# Recognition of a bacterial Rieske domain by a nanobody

The starting design was a 120-residue nanobody set against a bacterial Rieske domain-containing protein. All structures and binding outcomes described here were computed, and none was measured in the laboratory.

Target sequence: MFPNVLFEPPQTFKIGYPDEFSPNSVDIRFKKEFNAWIVRDDESIFALSTVCTHLGCTPNWLATDSKFKCPCHGSGFRMTGVNFEGPAPRPLERFKIAIAEDGQILVDKTKSYKWEKGEWENKDSFLTV

Starting nanobody: DVQLVESGGGLVQPGGSLRLSCAASGDIFGILVMGWYRQAPGKQRELVATINIKGRTLYADSVKGRFTISRDNAKNTVYLQMNSLRPEDTAVYYCNALQAVDDDSDYIYWGQGTLVTVSS

Predicted structure:
Amino acid sequence: MFPNVLFEPPQTFKIGYPDEFSPNSVDIRFKKEFNAWIVRDDESIFALSTVCTHLGCTPNWLATDSKFKCPCHGSGFRMTGVNFEGPAPRPLERFKIAIAEDGQILVDKTKSYKWEKGEWENKDSFLTV
Amino acid sequence: DVQLVESGGGLVQPGGSLRLSCAASGDIFGILVMGWYRQAPGKQRELVATINIKGRTLYADSVKGRFTISRDNAKNTVYLQMNSLRPEDTAVYYCNALQAVDDDSDYIYWGQGTLVTVSS
Repeated sequence: MFPNVLFEPPQTFKIGYPDEFSPNSVDIRFKKEFNAWIVRDDESIFALSTVCTHLGCTPNWLATDSKFKCPCHGSGFRMTGVNFEGPAPRPLERFKIAIAEDGQILVDKTKSYKWEKGEWENKDSFLTV
Repeated sequence: DVQLVESGGGLVQPGGSLRLSCAASGDIFGILVMGWYRQAPGKQRELVATINIKGRTLYADSVKGRFTISRDNAKNTVYLQMNSLRPEDTAVYYCNALQAVDDDSDYIYWGQGTLVTVSS
């Protein structure tokens, strides 16, 4: 008899190499399994939590409008994660992000970084590219 | 409970300036963010400016370079200096505050709003 297996999503995962991410883009491949968006701006890559900061619904990325839009109460967030419309009172949280020994990007959901606490300045909340 | 009291709204001509103030009182321990939002008729409430406990700021693109948010943590007061005002800035301006009570609970407080009208 095999023991029971706890079915929890992994708290860390690799997303590929930095050069696979186009500047000024939002990568939605990891939303369903890992509840994360991967965002690259001109200078950095960071991982955003998909949990809306109002009441915890899941926004959708609307590429035509360049925004995350929460269906529950209409909160809107820029691709940076910054809240700009609706009831959400703070930006989306970031997860820890780093380069693994094999050169791939590793995201660690056990650590989160809140803009409202000044934590987006932590070097673990983004990768410089 | 936290109470937010706004002041400084009014009527001003295009190109003019106003300074909004918002004082937080009551059980103010744990306030992390204070900010200003605005709502024009028929539009959704939008962020104007916000400032975190470390003094970092975020601005709406439409107000960058014209508006400045600042915070006096000793007085639990946030200010919005509004320069080069345009008719499009006409709205009710709301102060808000985010309070962290514990690791699992945040409280959001809103002021009553103060009307800013930019018109000749």

Residues are numbered sequentially along each chain, not by an antibody convention.

The nanobody lay across two parts of the target. Its framework met a stretch of loop: Tyr37 hydrogen-bonded to target Asn83, while Arg45 and Leu47 paired their backbones with target Gly86 and Phe84. Nearby, the binder's Gln44 bonded to the backbone of target Gly74.

The binder's CDR loops gathered around a largely helical segment running from target Trp115 to Glu121. Leu32 and Val33 of CDR1 rested on target Glu116, and Thr50, Asn52 and Leu58 of CDR2 surrounded target Trp115. In CDR3, Leu98 and Ile108 lay against target Pro89, and Asp106 formed a salt bridge with target Arg90.

## Trial 1: L98I

The first substitution was L98I, in CDR3, and the predicted outcome was an improvement in binding. Leucine had touched target Pro89, Arg90 and Glu116, whereas isoleucine kept only Arg90. The binder's Tyr37, however, gained a hydrogen bond to the Pro89 backbone. Moving the branch point of the side chain may have let the framework settle more favorably. This variant became the current lead.

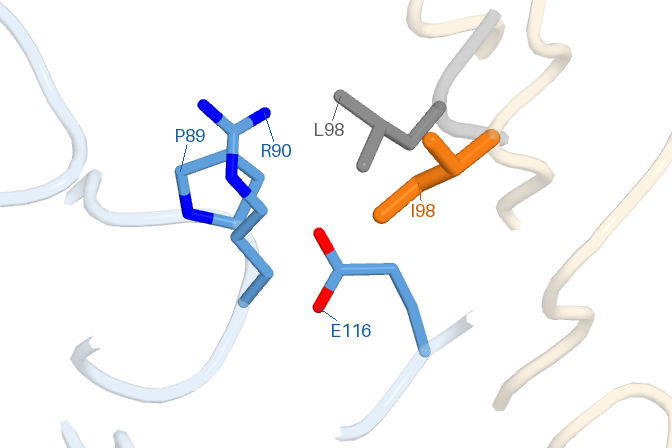
L98I beside target Pro89, Arg90 and Glu116, with the old side chain gray, the new one orange and target residues blue. In every panel, a dashed line is a polar contact in that particular model; the text follows the consensus of the predictions, so the two can differ.

## Trial 2: D106S

Given D106S in CDR3, the binder was expected to bind much worse, and it could no longer be placed reliably on the target. In the current lead, Asp106 no longer showed its salt bridge and sat near the like-charged target Glu116. Removing its charge might therefore have seemed helpful, but attraction to target Arg90 and Lys114 in the same neighborhood may have outweighed the repulsion.

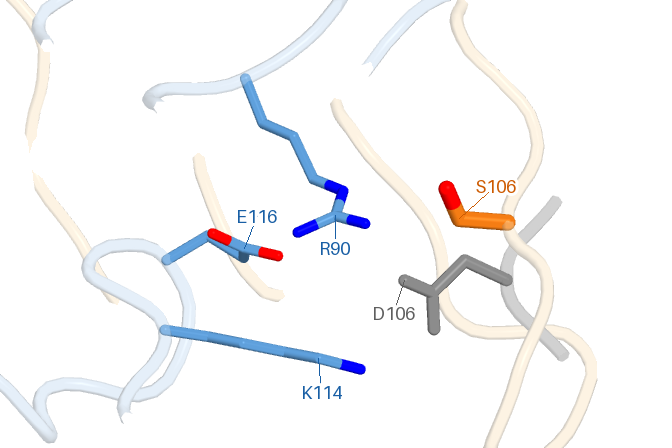
D106S with target Arg90, Lys114 and Glu116.

## Trial 3: I108F

Modelled binding after I108F, also in CDR3, was reduced. Isoleucine had rested on target Pro89. Phenylalanine kept that contact and reached Arg90 too, but the binder's Ile53 lost a contact it had been making with target Lys117. The larger ring may have shifted the nanobody at the expense of CDR2.

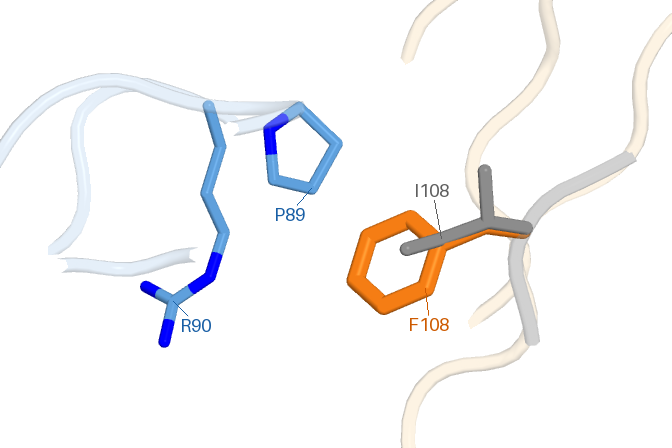
I108F with target Pro89 and Arg90.

## Trial 4: N52S and K54N

Predicted affinity fell steeply when N52S and K54N were combined in CDR2. Asn52 had hydrogen-bonded to the backbone of target Trp115 and nestled against Trp115 and Glu116, while Lys54 lay over target Gly118. No dependable binding mode remained. The shorter side chains may have fallen short of the helical segment, though their separate effects could not be distinguished.

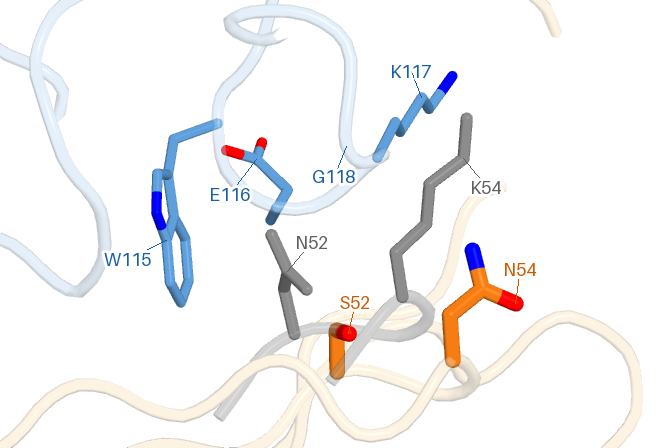
N52S and K54N with target Trp115, Glu116, Lys117 and Gly118.

## Trial 5: D106A

In the D106A variant, computed recognition of the target was far poorer, and the binder's position became uncertain. Alanine, like serine, removed the negative charge near target Glu116. A similar loss with a polar and a nonpolar replacement suggested that the carboxylate itself was useful.

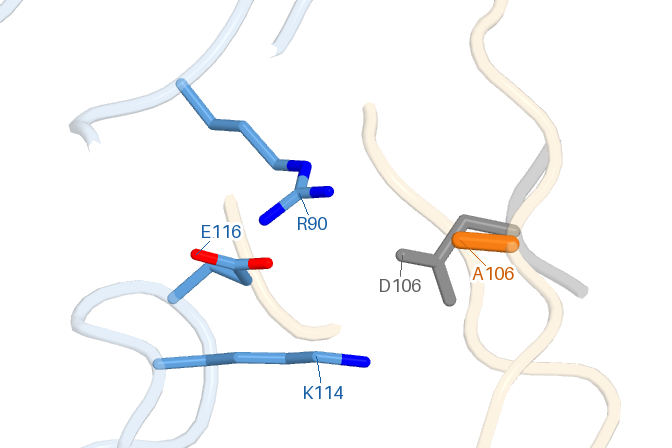
D106A with target Arg90, Lys114 and Glu116.

## Trial 6: T50Y and I108V

T50Y in CDR2 was paired with I108V in CDR3, and the predicted result was a severe decline. Thr50 had sat against target Trp115 and Ile108 against target Pro89, but the variant yielded no trustworthy complex. Tyrosine may have crowded the tryptophan, or valine may have covered the proline too thinly. Neither substitution was tested alone.

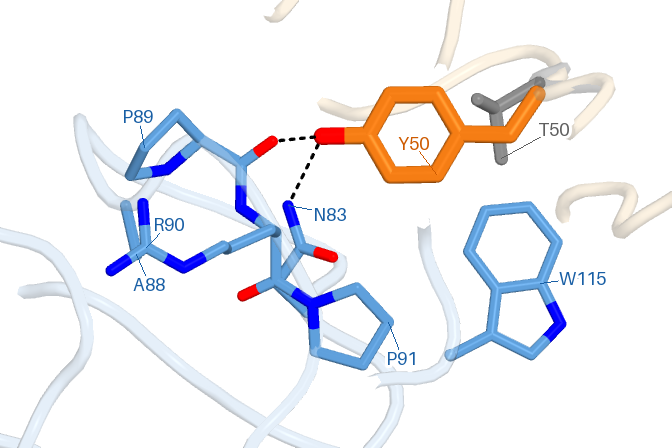
T50Y with target Asn83, Ala88, Pro89, Arg90, Pro91 and Trp115.

## Trial 7: D106G

With D106G, the binder was predicted to bind worse. Glycine left no side chain where aspartate had approached target Glu116, and the docking was again unreliable. The loss was milder than with serine or alanine, a difference the contacts did not explain.

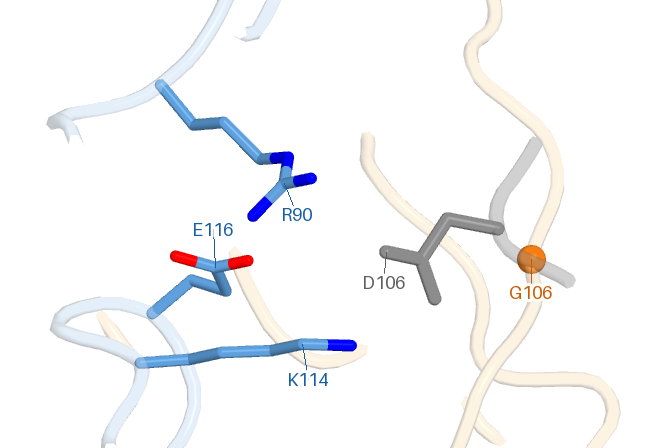
D106G with target Arg90, Lys114 and Glu116.

## Trial 8: N52H

Computed binding after N52H was greatly reduced, with no well-defined arrangement of the two proteins. Histidine can donate a hydrogen bond, but its ring is bulkier than an amide and presents the donor differently. It probably could not both reach the backbone of target Trp115 and fit against Glu116 as asparagine had.

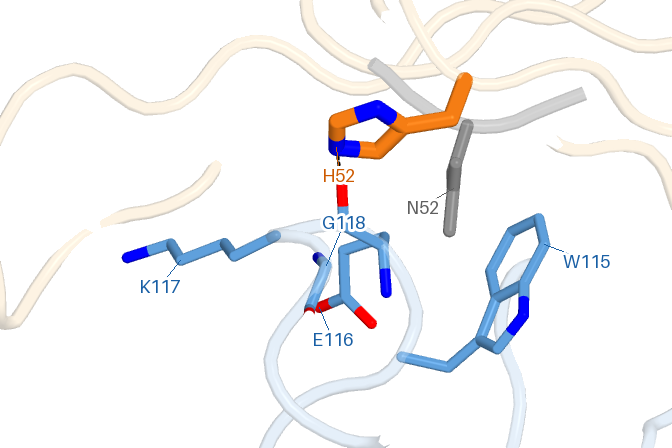
N52H with target Trp115, Glu116, Lys117 and Gly118.

## Trial 9: R56S and D106E

Predicted affinity rose for the variant carrying R56S in CDR2 and D106E in CDR3. At position 56, arginine's salt bridge with target Glu121 gave way to a hydrogen bond from serine. At position 106, glutamate formed salt bridges with target Arg90 and Lys114 and lay against Glu116, still close to its like charge. The binder's Ile53 lost touch with target Lys117.

Glutamate's extra methylene plausibly brought the charge within reach of the basic residues, but the gain could be assigned only to the pair. Both substitutions entered the current lead.

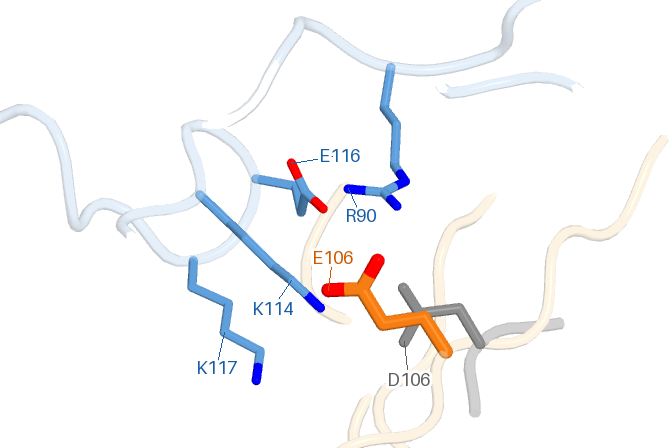
D106E with target Arg90, Lys114, Glu116 and Lys117.

## Trial 10: I108D

In the I108D variant, modelled recognition was much poorer, and no convincing complex emerged. Isoleucine had offered a hydrocarbon surface to the ring of target Pro89. A carboxylate there would have to shed water with little compensation, which likely accounted for the loss.

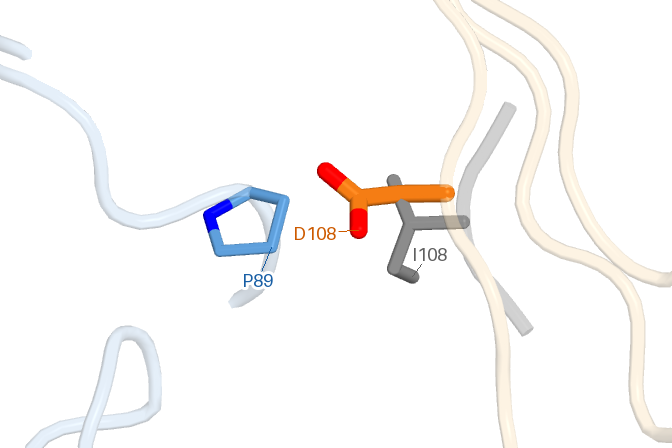
I108D with target Pro89.

## Trial 11: L58F

The substitution L58F, in CDR2, brought a large decline in predicted binding. Leucine had fitted against target Val82 and Trp115, while the phenylalanine variant found no secure placement. Both side chains are hydrophobic, so the size and flat shape of the ring were the probable obstacles.

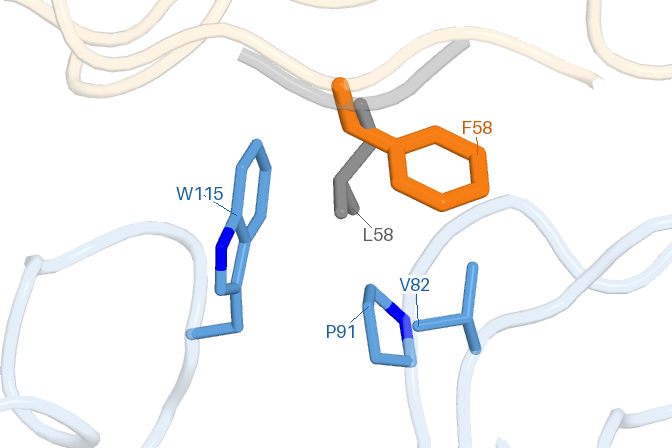
L58F, laid onto the earlier design's pose, with target Val82, Pro91 and Trp115.

## Trial 12: L32G and S56G

Given L32G in CDR1 and S56G in CDR2, the binder was expected to bind less well. Leu32 had covered target Glu116 and Lys117, where glycine made no lasting contact. Position 56 lost its hydrogen bond to target Glu121 and only grazed Trp115.

Elsewhere, the binder's Ile53 regained target Lys117, but Val33 withdrew from target Trp115 and Glu106 stopped resting on target Glu116. Either the lost side chains or the added flexibility could have been responsible.

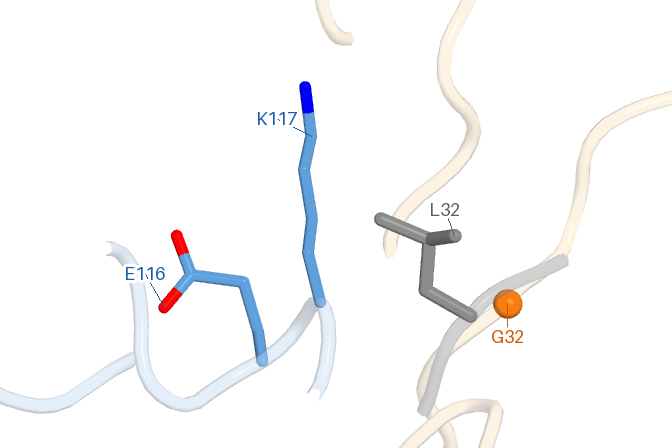
L32G with target Glu116 and Lys117.

## Trial 13: I51V

Modelled binding after I51V, in CDR2, was improved. Isoleucine and valine alike only brushed target Trp115, so the contacts offered no explanation. This position usually faces the core of a nanobody, and the effect may have been indirect. Val51 was kept in the current lead.

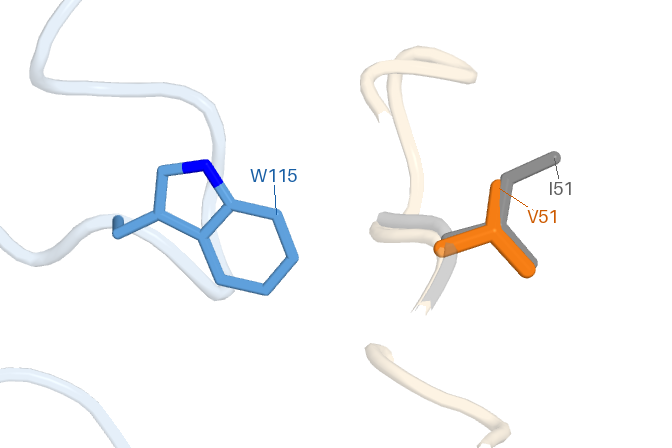
I51V with target Trp115.

## Trial 14: N52D

Predicted affinity dropped sharply for the N52D variant, whose orientation on the target was left unresolved. Aspartate has nearly the shape of asparagine, but its charged side chain cannot donate a hydrogen bond to the backbone of target Trp115, and it would sit beside the acidic Glu116. Together with the histidine result, this suggested a need for both the size and the chemistry of the amide.

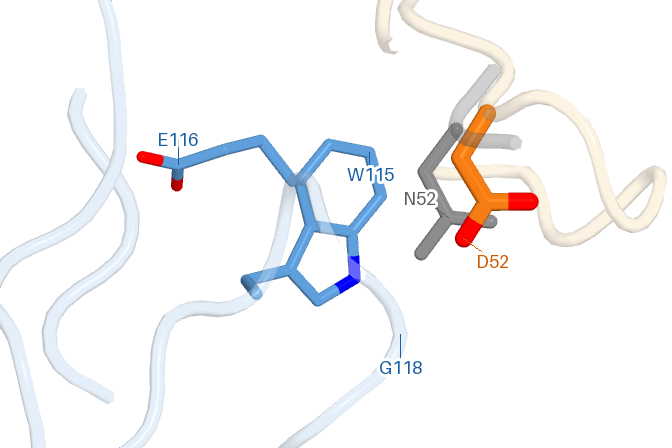
N52D, laid onto the earlier design's pose, with target Trp115, Glu116 and Gly118.

## Trial 15: L32V and E106R

With L32V in CDR1 and E106R in CDR3, computed recognition was far poorer, and the complex lost definition. Valine shortened the side chain that had covered target Glu116 and Lys117. Arginine put a positive charge where glutamate had paired with target Arg90 and Lys114. Repulsion was a likely cause, although valine may have contributed.

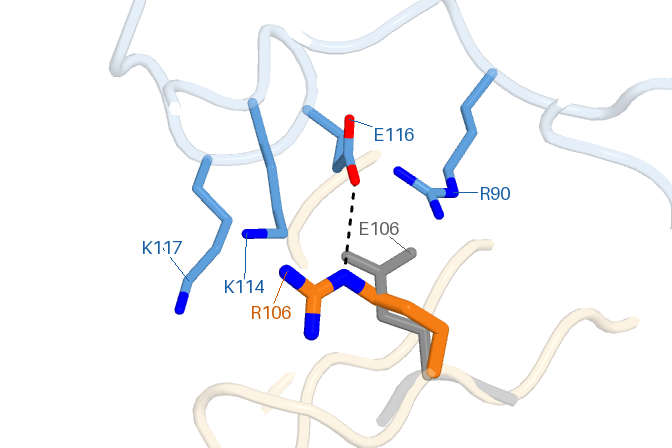
E106R with target Arg90, Lys114, Glu116 and Lys117.

## Trial 16: E106G

E106G was made alone, and the predicted outcome was a steep decline, without a credible bound structure. Glycine removed the side chain that had bridged target Arg90 and Lys114 and leaned on Glu116. As with the neutral replacements of aspartate, the result pointed to a need for negative charge here.

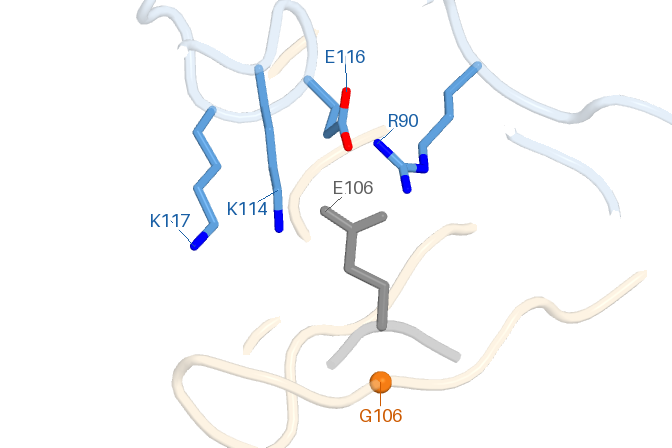
E106G with target Arg90, Lys114, Glu116 and Lys117.

## Trial 17: K54H

Carrying K54H, the binder was expected to bind much more weakly. Lysine had lain across target Gly118, whereas histidine only skimmed Lys117 and Gly118. The binder's Asn52 also lost its contact with target Glu116. A long, flexible chain may follow this surface better than a short, rigid ring, and the loss of positive charge may have mattered too.

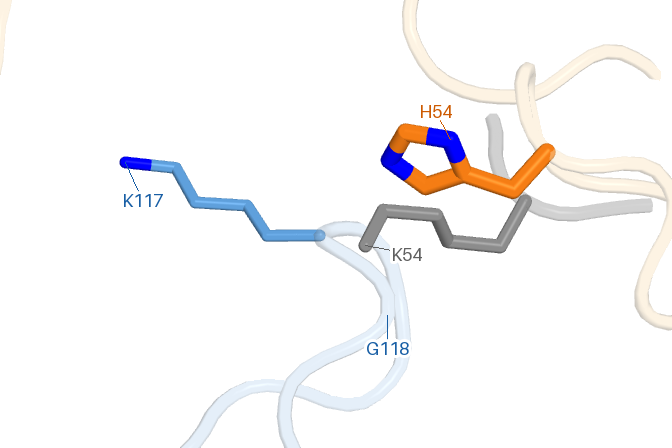
K54H with target Lys117 and Gly118.

## Trial 18: V33A

Predicted binding after V33A, in CDR1, was greatly improved. Valine had pressed on target Trp115 and Glu116, and alanine touched only Glu116. In exchange, the binder's Ile53 formed a backbone-to-backbone hydrogen bond with Glu116, and Ile98 came into contact with the same residue. The smaller side chain apparently allowed the helical segment to seat more closely among the CDRs. This variant became the current lead.

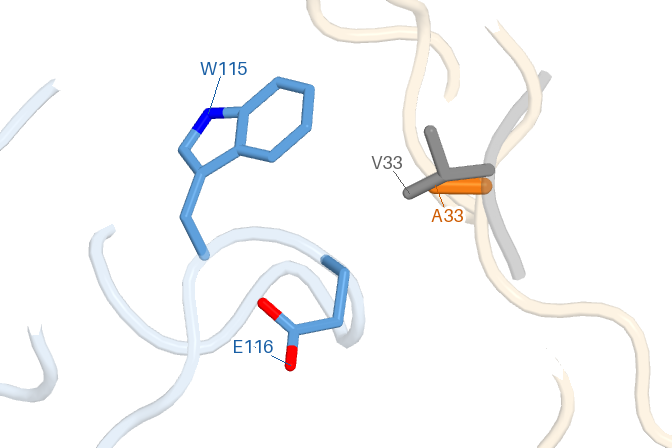
V33A with target Trp115 and Glu116.

## The resulting design

The best design carried V33A, I51V, R56S, L98I and D106E. It was predicted to bind far better than the starting nanobody, and its interface was modelled with confidence.

Final nanobody: DVQLVESGGGLVQPGGSLRLSCAASGDIFGILAMGWYRQAPGKQRELVATVNIKGSTLYADSVKGRFTISRDNAKNTVYLQMNSLRPEDTAVYYCNAIQAVDDDSEYIYWGQGTLVTVSS

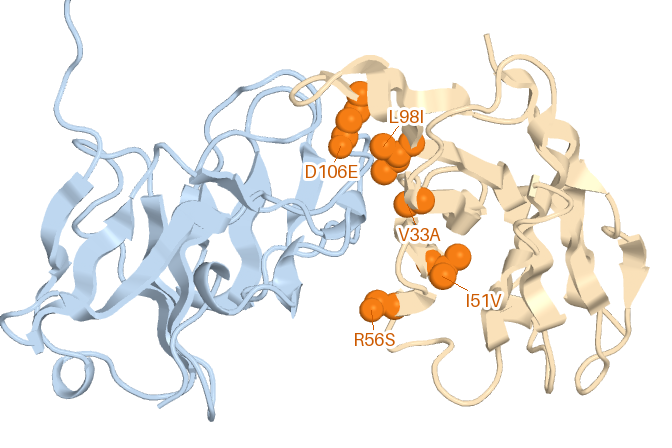
The whole final complex, with the target pale blue, the binder pale orange and side chains that differ from the start as orange spheres.

## What this target wants from a binder

The predictions favor a close fit around target Trp115 and Glu116. On the binder, this meant asparagine at 52 to bond with the target backbone, leucine at 58 against target Val82 and Trp115, lysine at 54 over target Gly118, and a small alanine at 33. Thr50, Leu32 and Ser56 completed this surface, although they were varied only in pairs. Valine was preferred at 51.

In CDR3, the predictions favor an acid at 106, where glutamate reached target Arg90 and Lys114 despite the nearby Glu116. Isoleucine suited both 98 and 108, the latter covering target Pro89. Framework residues 37, 44, 45 and 47 supplied hydrogen bonds to the target but were never varied.

The modelled results argue against removing or reversing the charge at 106, replacing the amide at 52, placing an acid at 108, or introducing rings at 54, 58 or 108. Added bulk tended to be costly, while the largest predicted gain came from trimming a side chain so that its neighbors could apparently draw closer to the target.